Side-chain swaps in a nanobody against an XRE family regulator

The target is a bacterial transcriptional regulator of the XRE family, possibly just one domain of it. The site combines one face of a helix with a neighbouring strand and its flanking loops.

Target sequence: MTNERYTNVWDAIEGQPAEAGNMKLRSELMIALKQRIAQLELSQARAAQRLGVAQPRVSDLLRGKINLFGLDALANMAAAVGLRVDLSRCTHPHDA

Starting nanobody: EVQLVESGGGLVQAGGSLRLSCVASGITLEGHTLAWYRQPPGNERDWVATIGDYVSVYADSVKGRFTVSRDNAKNTLYLQMNSLEPEDTATYYCWDNDARIWGQGTLVTVSS

Predicted complex (target, then binder):
Amino acid sequence: MTNERYTNVWDAIEGQPAEAGNMKLRSELMIALKQRIAQLELSQARAAQRLGVAQPRVSDLLRGKINLFGLDALANMAAAVGLRVDLSRCTHPHDA
Amino acid sequence: EVQLVESGGGLVQAGGSLRLSCVASGITLEGHTLAWYRQPPGNERDWVATIGDYVSVYADSVKGRFTVSRDNAKNTLYLQMNSLEPEDTATYYCWDNDARIWGQGTLVTVSS
Repeated sequence: MTNERYTNVWDAIEGQPAEAGNMKLRSELMIALKQRIAQLELSQARAAQRLGVAQPRVSDLLRGKINLFGLDALANMAAAVGLRVDLSRCTHPHDA
Repeated sequence: EVQLVESGGGLVQAGGSLRLSCVASGITLEGHTLAWYRQPPGNERDWVATIGDYVSVYADSVKGRFTVSRDNAKNTLYLQMNSLEPEDTATYYCWDNDARIWGQGTLVTVSS
């Protein structure tokens, strides 16, 4: 049995109320993706092509439909548009 | 009233480093999703980095060279910029995504 403290995003999420921490993390990634897509001046069609998803998926992302996106999907999208997620910063709300 | 004030900009030679600060007054930054943007001369404002409670994310052009961080006790957002290049020349702005407010900007000029 490991007794390590949580040191990354996935481990931190397992140690907290799963839905609240998960939703905050997903919200942060969606905000970053919207910022990146806008920065790249991509149409929804071009963003879909870049992300490797159907265009309605991009529309849902840009409209903030958080319930339609899991963490793995958002992480893959971030990588596809060149976002580097810095997992070395493990800040938890309860560690204040 | 409510404002964000950037500082730390200036002239630096290529390869150098700068640390930008963004101090908030009238609001508390803790728990907010914050970002840095930059506007190169004659160009549109570009996203640079975002920091939340759980993650930091960076534009490709700055990854590995820039680090976003925050000090909630000082109500301050930071951007550490290393290995600066002439194309990093811009006015840098902080953005609070929760409060929907911009700072006034601080100019960074990187000479070759």

All structures and effects here were computed, and none was measured in the lab. Residues are numbered sequentially along each chain, not by an antibody scheme. Each mutant was built on and compared with the baseline, the best design up to that point, and its swaps were dropped unless noted.

The first mutant paired T50N and S56T in the nanobody's CDR2. T50 hydrogen-bonded to target Q35, and S56 paired backbone to backbone with target D86. The predicted effect was positive, and both swaps were kept. N50 only grazed target I31 and Q35, while T56 preserved the backbone bond. These contacts don't explain the gain, though threonine generally suits strands.

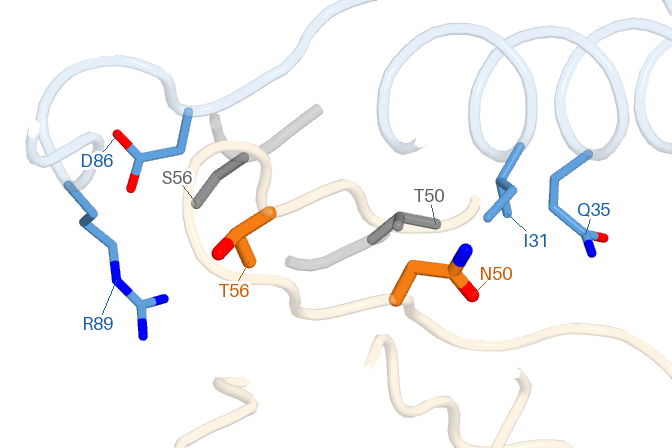
T50N and S56T, with old side chains gray, new ones orange, and target I31, Q35, D86 and R89 blue. Here and below, any dashes link polar atoms that lie close in one sampled model; the description keeps to bonds found in a majority of the models.

Next came D53K in CDR2 and D98R in CDR3. D53 lay against target K24 and bonded through its backbone to target E28, while D98 brushed K24. The pair was predicted to be very harmful. No reliable binding arrangement emerged, possibly because K24 repelled the new positive charges.

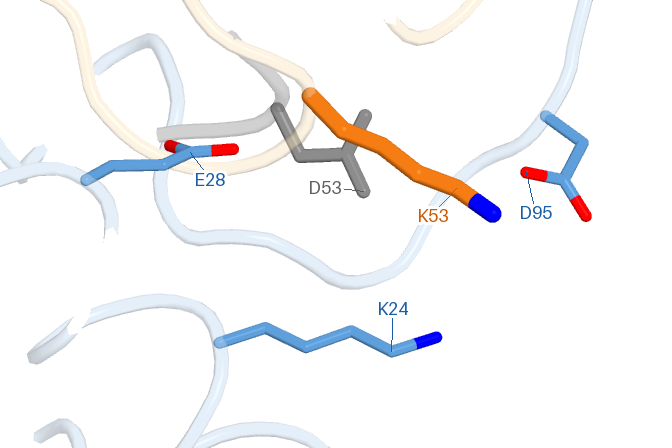
D53K beside target K24 and E28.

G52D and Y58F changed two CDR2 residues that lightly touched target E28 and Q39, respectively. They were predicted to weaken binding greatly, and the nanobody could not be placed with confidence. An aspartate may have both crowded and repelled E28.

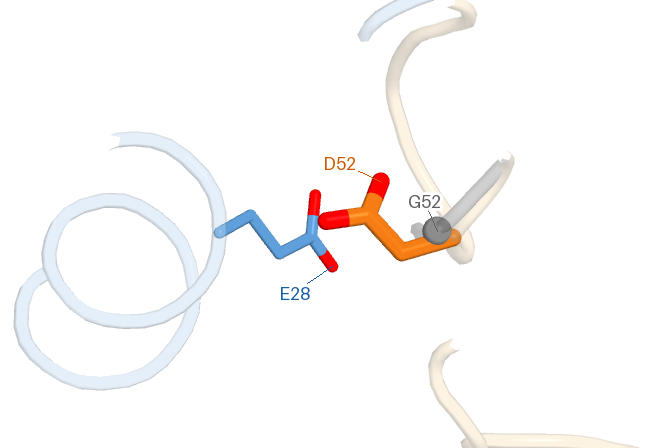
G52D laid onto the baseline's pose, near target E28.

Another mutant combined G31S and T33V in CDR1 with A59P in CDR2. G31's backbone bonded to target K24, T33 rested on target I31, and A59 skimmed target Q39. The predicted effect was strongly positive, and all three joined the baseline. S31 and V33 kept the old contacts, and P59 settled against target R36. In the framework, D46 gained a hydrogen bond to Q39 and W47 reached target A32, although D60 lost its salt bridge to R36. Valine plausibly suited the greasy I31, and proline may have stiffened the backbone, but no swap can be credited alone.

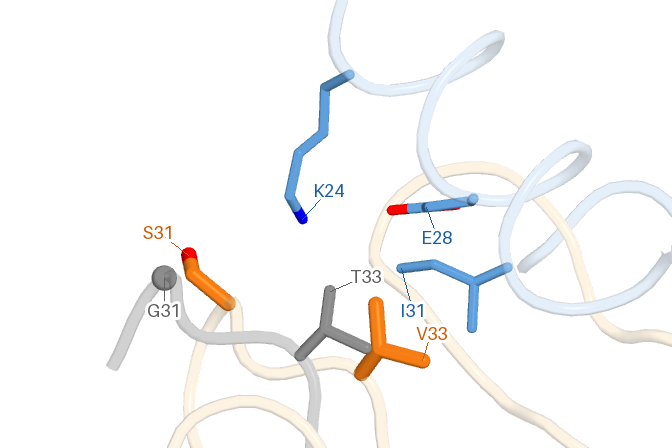
G31S and T33V with target K24, E28 and I31.

T56P, V57L and P59L all fell in CDR2. T56 hydrogen-bonded to target D86 and S88, V57 nestled among target A32, L83 and V85, and P59 met target R36. The trio was predicted to be very harmful, leaving no dependable pose. Proline lacks a backbone amide hydrogen, so at position 56 it may have broken the strand pairing.

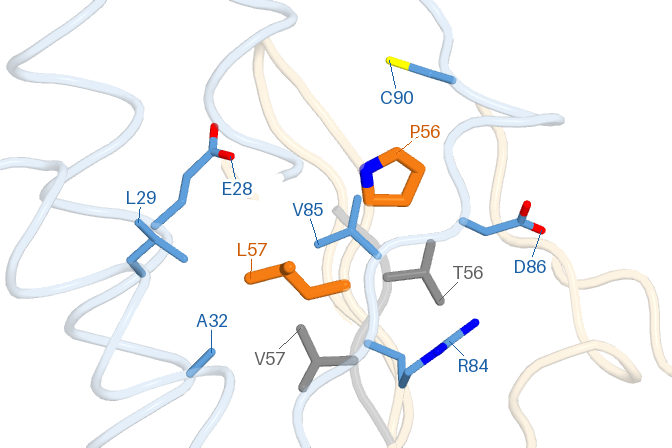
T56P and V57L near target A32, R84, V85 and D86.

G52R, on its own, replaced a glycine in faint contact with target E28 and S88. Its predicted effect was strongly negative, with no credible docking. Arginine could in principle have paired with E28, so lack of room is a likelier cause than charge.

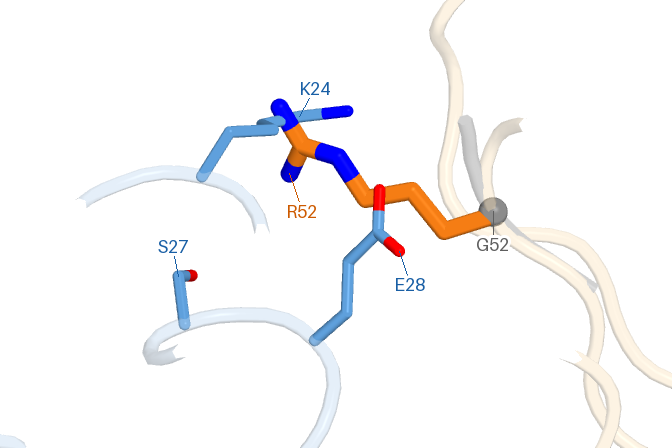
G52R laid onto the baseline's pose, with target K24, S27 and E28.

G52Q changed the same glycine, alongside Y58M, where the tyrosine's backbone now paired with target R84. This mutant was predicted to weaken binding sharply. Its placement was uncertain, consistent with even a neutral side chain being too bulky at 52, though Y58M may have contributed.

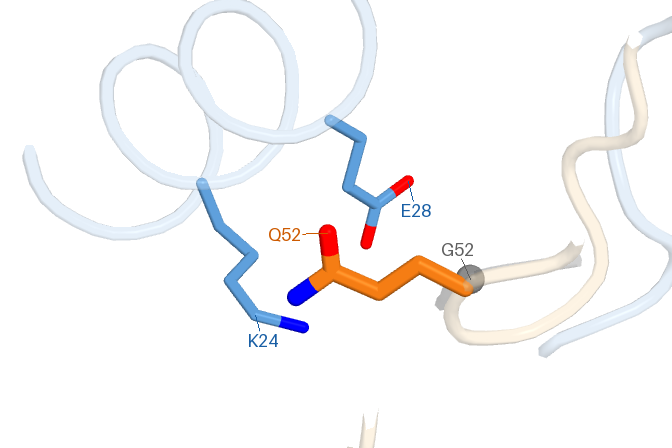
G52Q laid onto the baseline's pose, with target K24 and E28.

V57F enlarged the valine lying among target A32, L83 and V85. This single swap was predicted to be highly harmful. The ring touched target A32, Q35 and L83 but not V85, and the nanobody's D46 and W47 lost contacts with the helix. The hydrophobic patch seems too tight for phenylalanine.

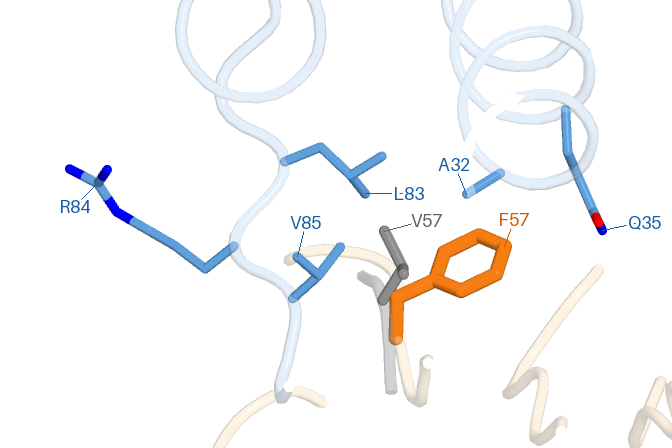
V57F among target A32, Q35, L83 and V85.

V33G and T56A trimmed the valine on target I31 and the threonine bonded to target D86 and S88. The predicted effect was strongly negative. G33 made no lasting contact, and A56 kept the D86 backbone bond but lost its bonds to S88. The nanobody's S31 also let go of target K24. Losing either the hydrophobic contact or the hydroxyl could have been responsible.

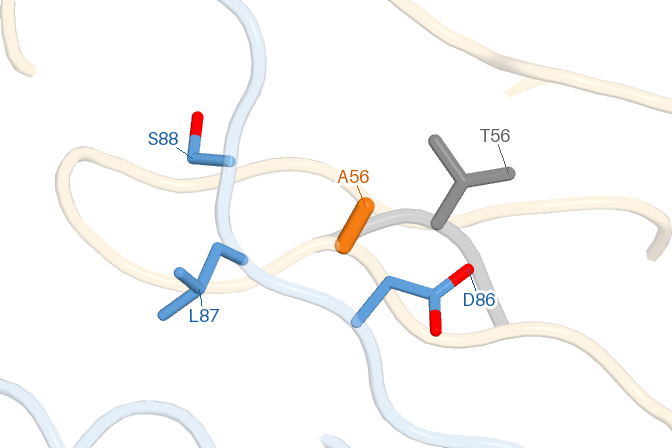
T56A beside target D86, L87 and S88.

G52H and D53Y put rings in place of the glycine near target E28 and the aspartate that now formed a salt bridge with target K24. Together they were predicted to weaken binding severely. No trustworthy pose was found, perhaps because crowding at 52 compounded the loss of charge at 53.

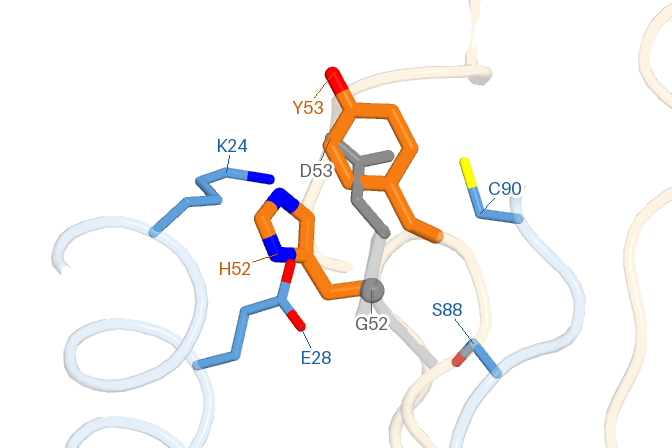
G52H and D53Y laid onto the baseline's pose, near target K24, E28 and S88.

T56H and P59H replaced the threonine bonded to target D86 and S88 and the proline on target R36. They were predicted to be very harmful. The nanobody shifted, with H56 holding D86 but not S88, and H59 lying against target Q39. Its D46 and W47 lost helix contacts, suggesting that the larger side chains had displaced the framework.

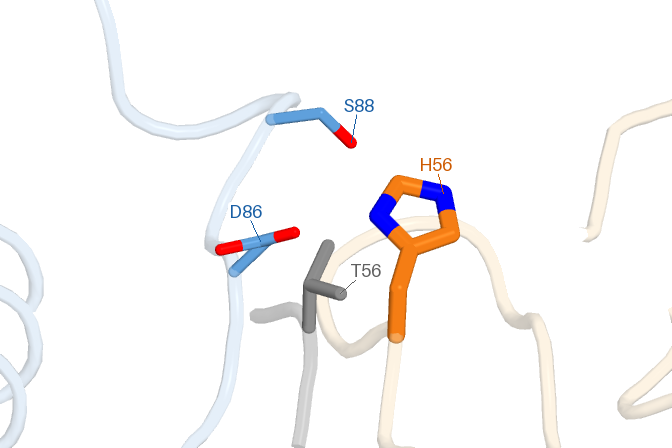
T56H with target D86 and S88.

V55I added one carbon to a CDR2 residue surrounded by target L25, E28, L29 and V85. It was predicted to strengthen binding and entered the baseline. I55 kept all four neighbours, though a backbone bond to target S88 disappeared. Elsewhere, nanobody D46 and Y58 pressed against target Q39 and R84, respectively, and D60 regained its salt bridge with target R36. Isoleucine probably filled this largely hydrophobic pocket more fully while retaining valine's branched shape.

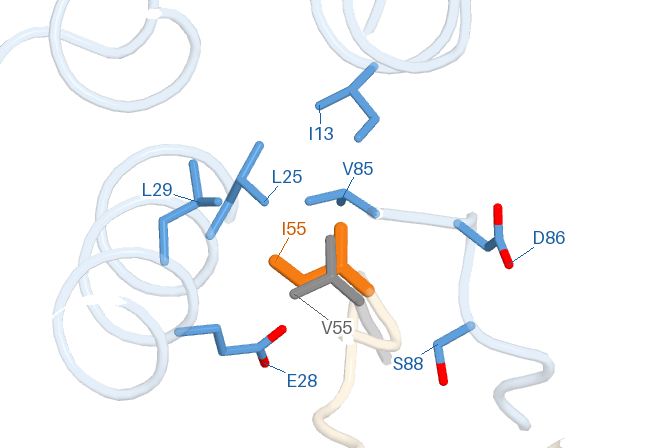
V55I among target L25, E28, L29 and V85.

T28S, D53T and P59A came together. T28, in CDR1, had no stable target contact, D53 paired with target K24, and P59 now touched target R36 and Q39. The predicted effect was strongly negative. S28 stayed out of the interface, T53 met K24 without a salt bridge, and A59 scarcely reached Q39. The latter two changes are the likelier causes.

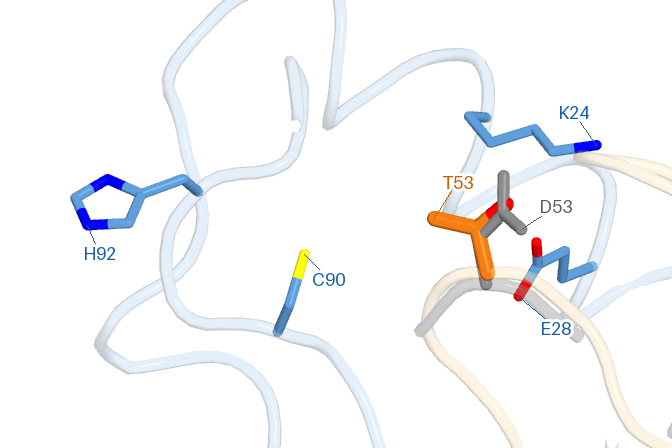
D53T beside target K24 and E28.

N50Q and G52K lengthened two CDR2 residues. By now N50 hydrogen-bonded to target Q35, and G52's backbone bonded to target S88. The mutant was predicted to be highly harmful, and it yielded no convincing complex. Lysine probably ran out of space like the other large residues at 52, so the result says little about N50Q.

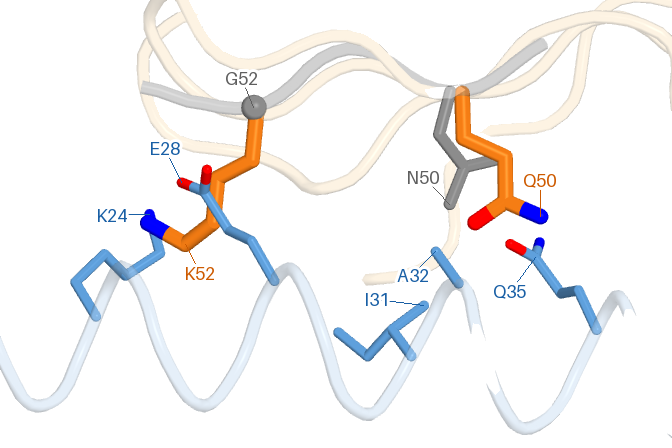
N50Q and G52K laid onto the baseline's pose, near target E28, I31 and Q35.

S31P, D53G and P59S altered the serine whose backbone bonded to target K24, the aspartate paired with that lysine, and the proline on target R36 and Q39. This combination was predicted to be harmful. P31 and G53 kept their backbone bonds and S59 hydrogen-bonded to Q39, but the salt bridges to K24 and R36 were gone. The new contacts apparently did not make up for them.

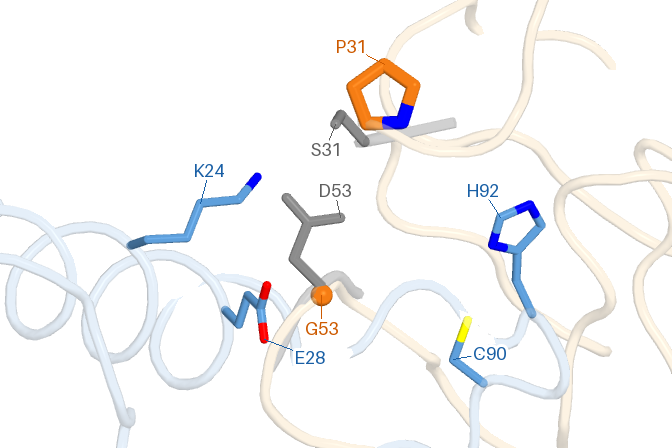
S31P and D53G with target K24 and E28.

Y58S and P59A changed adjacent CDR2 residues. Y58 both leaned on target R84 and paired with its backbone, while P59 rested on target R36 and Q39. The predicted effect was negative. S58 retained only the backbone bond, A59 made just glancing contacts, and nanobody W47 came away from target A32. The smaller side chains probably covered too little of the target.

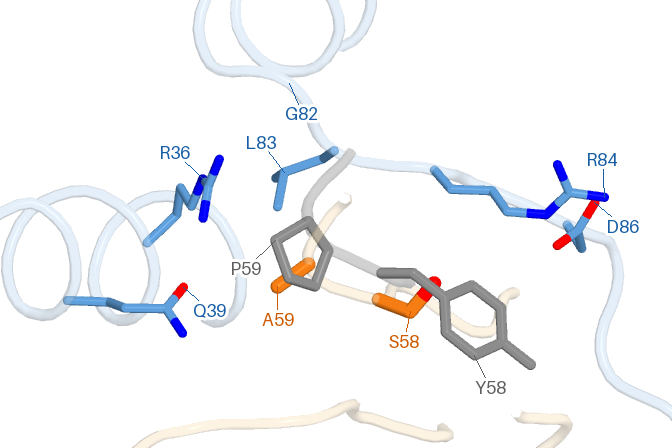
Y58S and P59A near target R36, Q39 and R84.

S31D, G52S and Y54F spanned CDR1 and CDR2. The backbones of S31 and G52 bonded to target K24 and S88, respectively, and Y54 lay across target G21, K24, L25 and E28. The three swaps were predicted to weaken binding. D31 kept its backbone bond and S52 gained a hydrogen bond to E28, but nanobody I55 lost its own bond to E28, and F54 no longer reached G21. Serine seemed easier to accommodate than larger residues at 52, though any of the three swaps could have caused the decline.

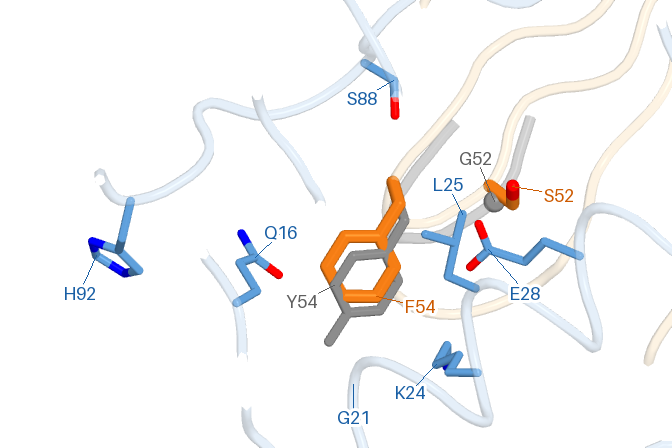
G52S and Y54F with target G21, K24, L25, E28 and S88.

The best design overall was the V55I mutant, which carried G31S, T33V, T50N, V55I, S56T and A59P. It was predicted to bind far better than the starting nanobody, and its interface was modelled with confidence.

Final nanobody: EVQLVESGGGLVQAGGSLRLSCVASGITLESHVLAWYRQPPGNERDWVANIGDYITVYPDSVKGRFTVSRDNAKNTLYLQMNSLEPEDTATYYCWDNDARIWGQGTLVTVSS

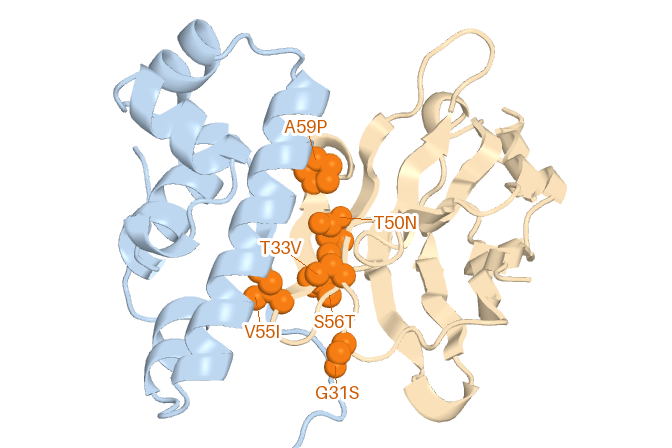
The final complex, with the target pale blue, the nanobody pale orange, and side chains that differ from the start as orange spheres.

The predictions favor a binder whose CDR2 pairs with the target's strand while laying side chains against its helix. The backbones of binder positions 54, 56, 58 and 60 bond to those of target S88, D86, R84 and G82. Branched hydrophobic residues suit the centre: isoleucine at 55 against target L25, L29 and V85, valine at 57 against target A32, L83 and V85, and valine at 33 on target I31.

Around that core, the favored design has tyrosines at 54 and 58, threonine at 56 and proline at 59, with aspartates at 53 and 60 to meet target K24 and R36. Its W47 covers the helix, while Y37 and N50 hydrogen-bond to target Q35, and D46 to target Q39. Many of these preferences are tentative, because they rest on combined swaps or on contacts alone.

The clearest things to avoid are a large side chain in place of glycine at 52 and an aromatic ring at 57. The combined swaps also argue against giving up the negative charge at 53, stripping the side chain from 33, putting proline at 56, or replacing the proline at 59.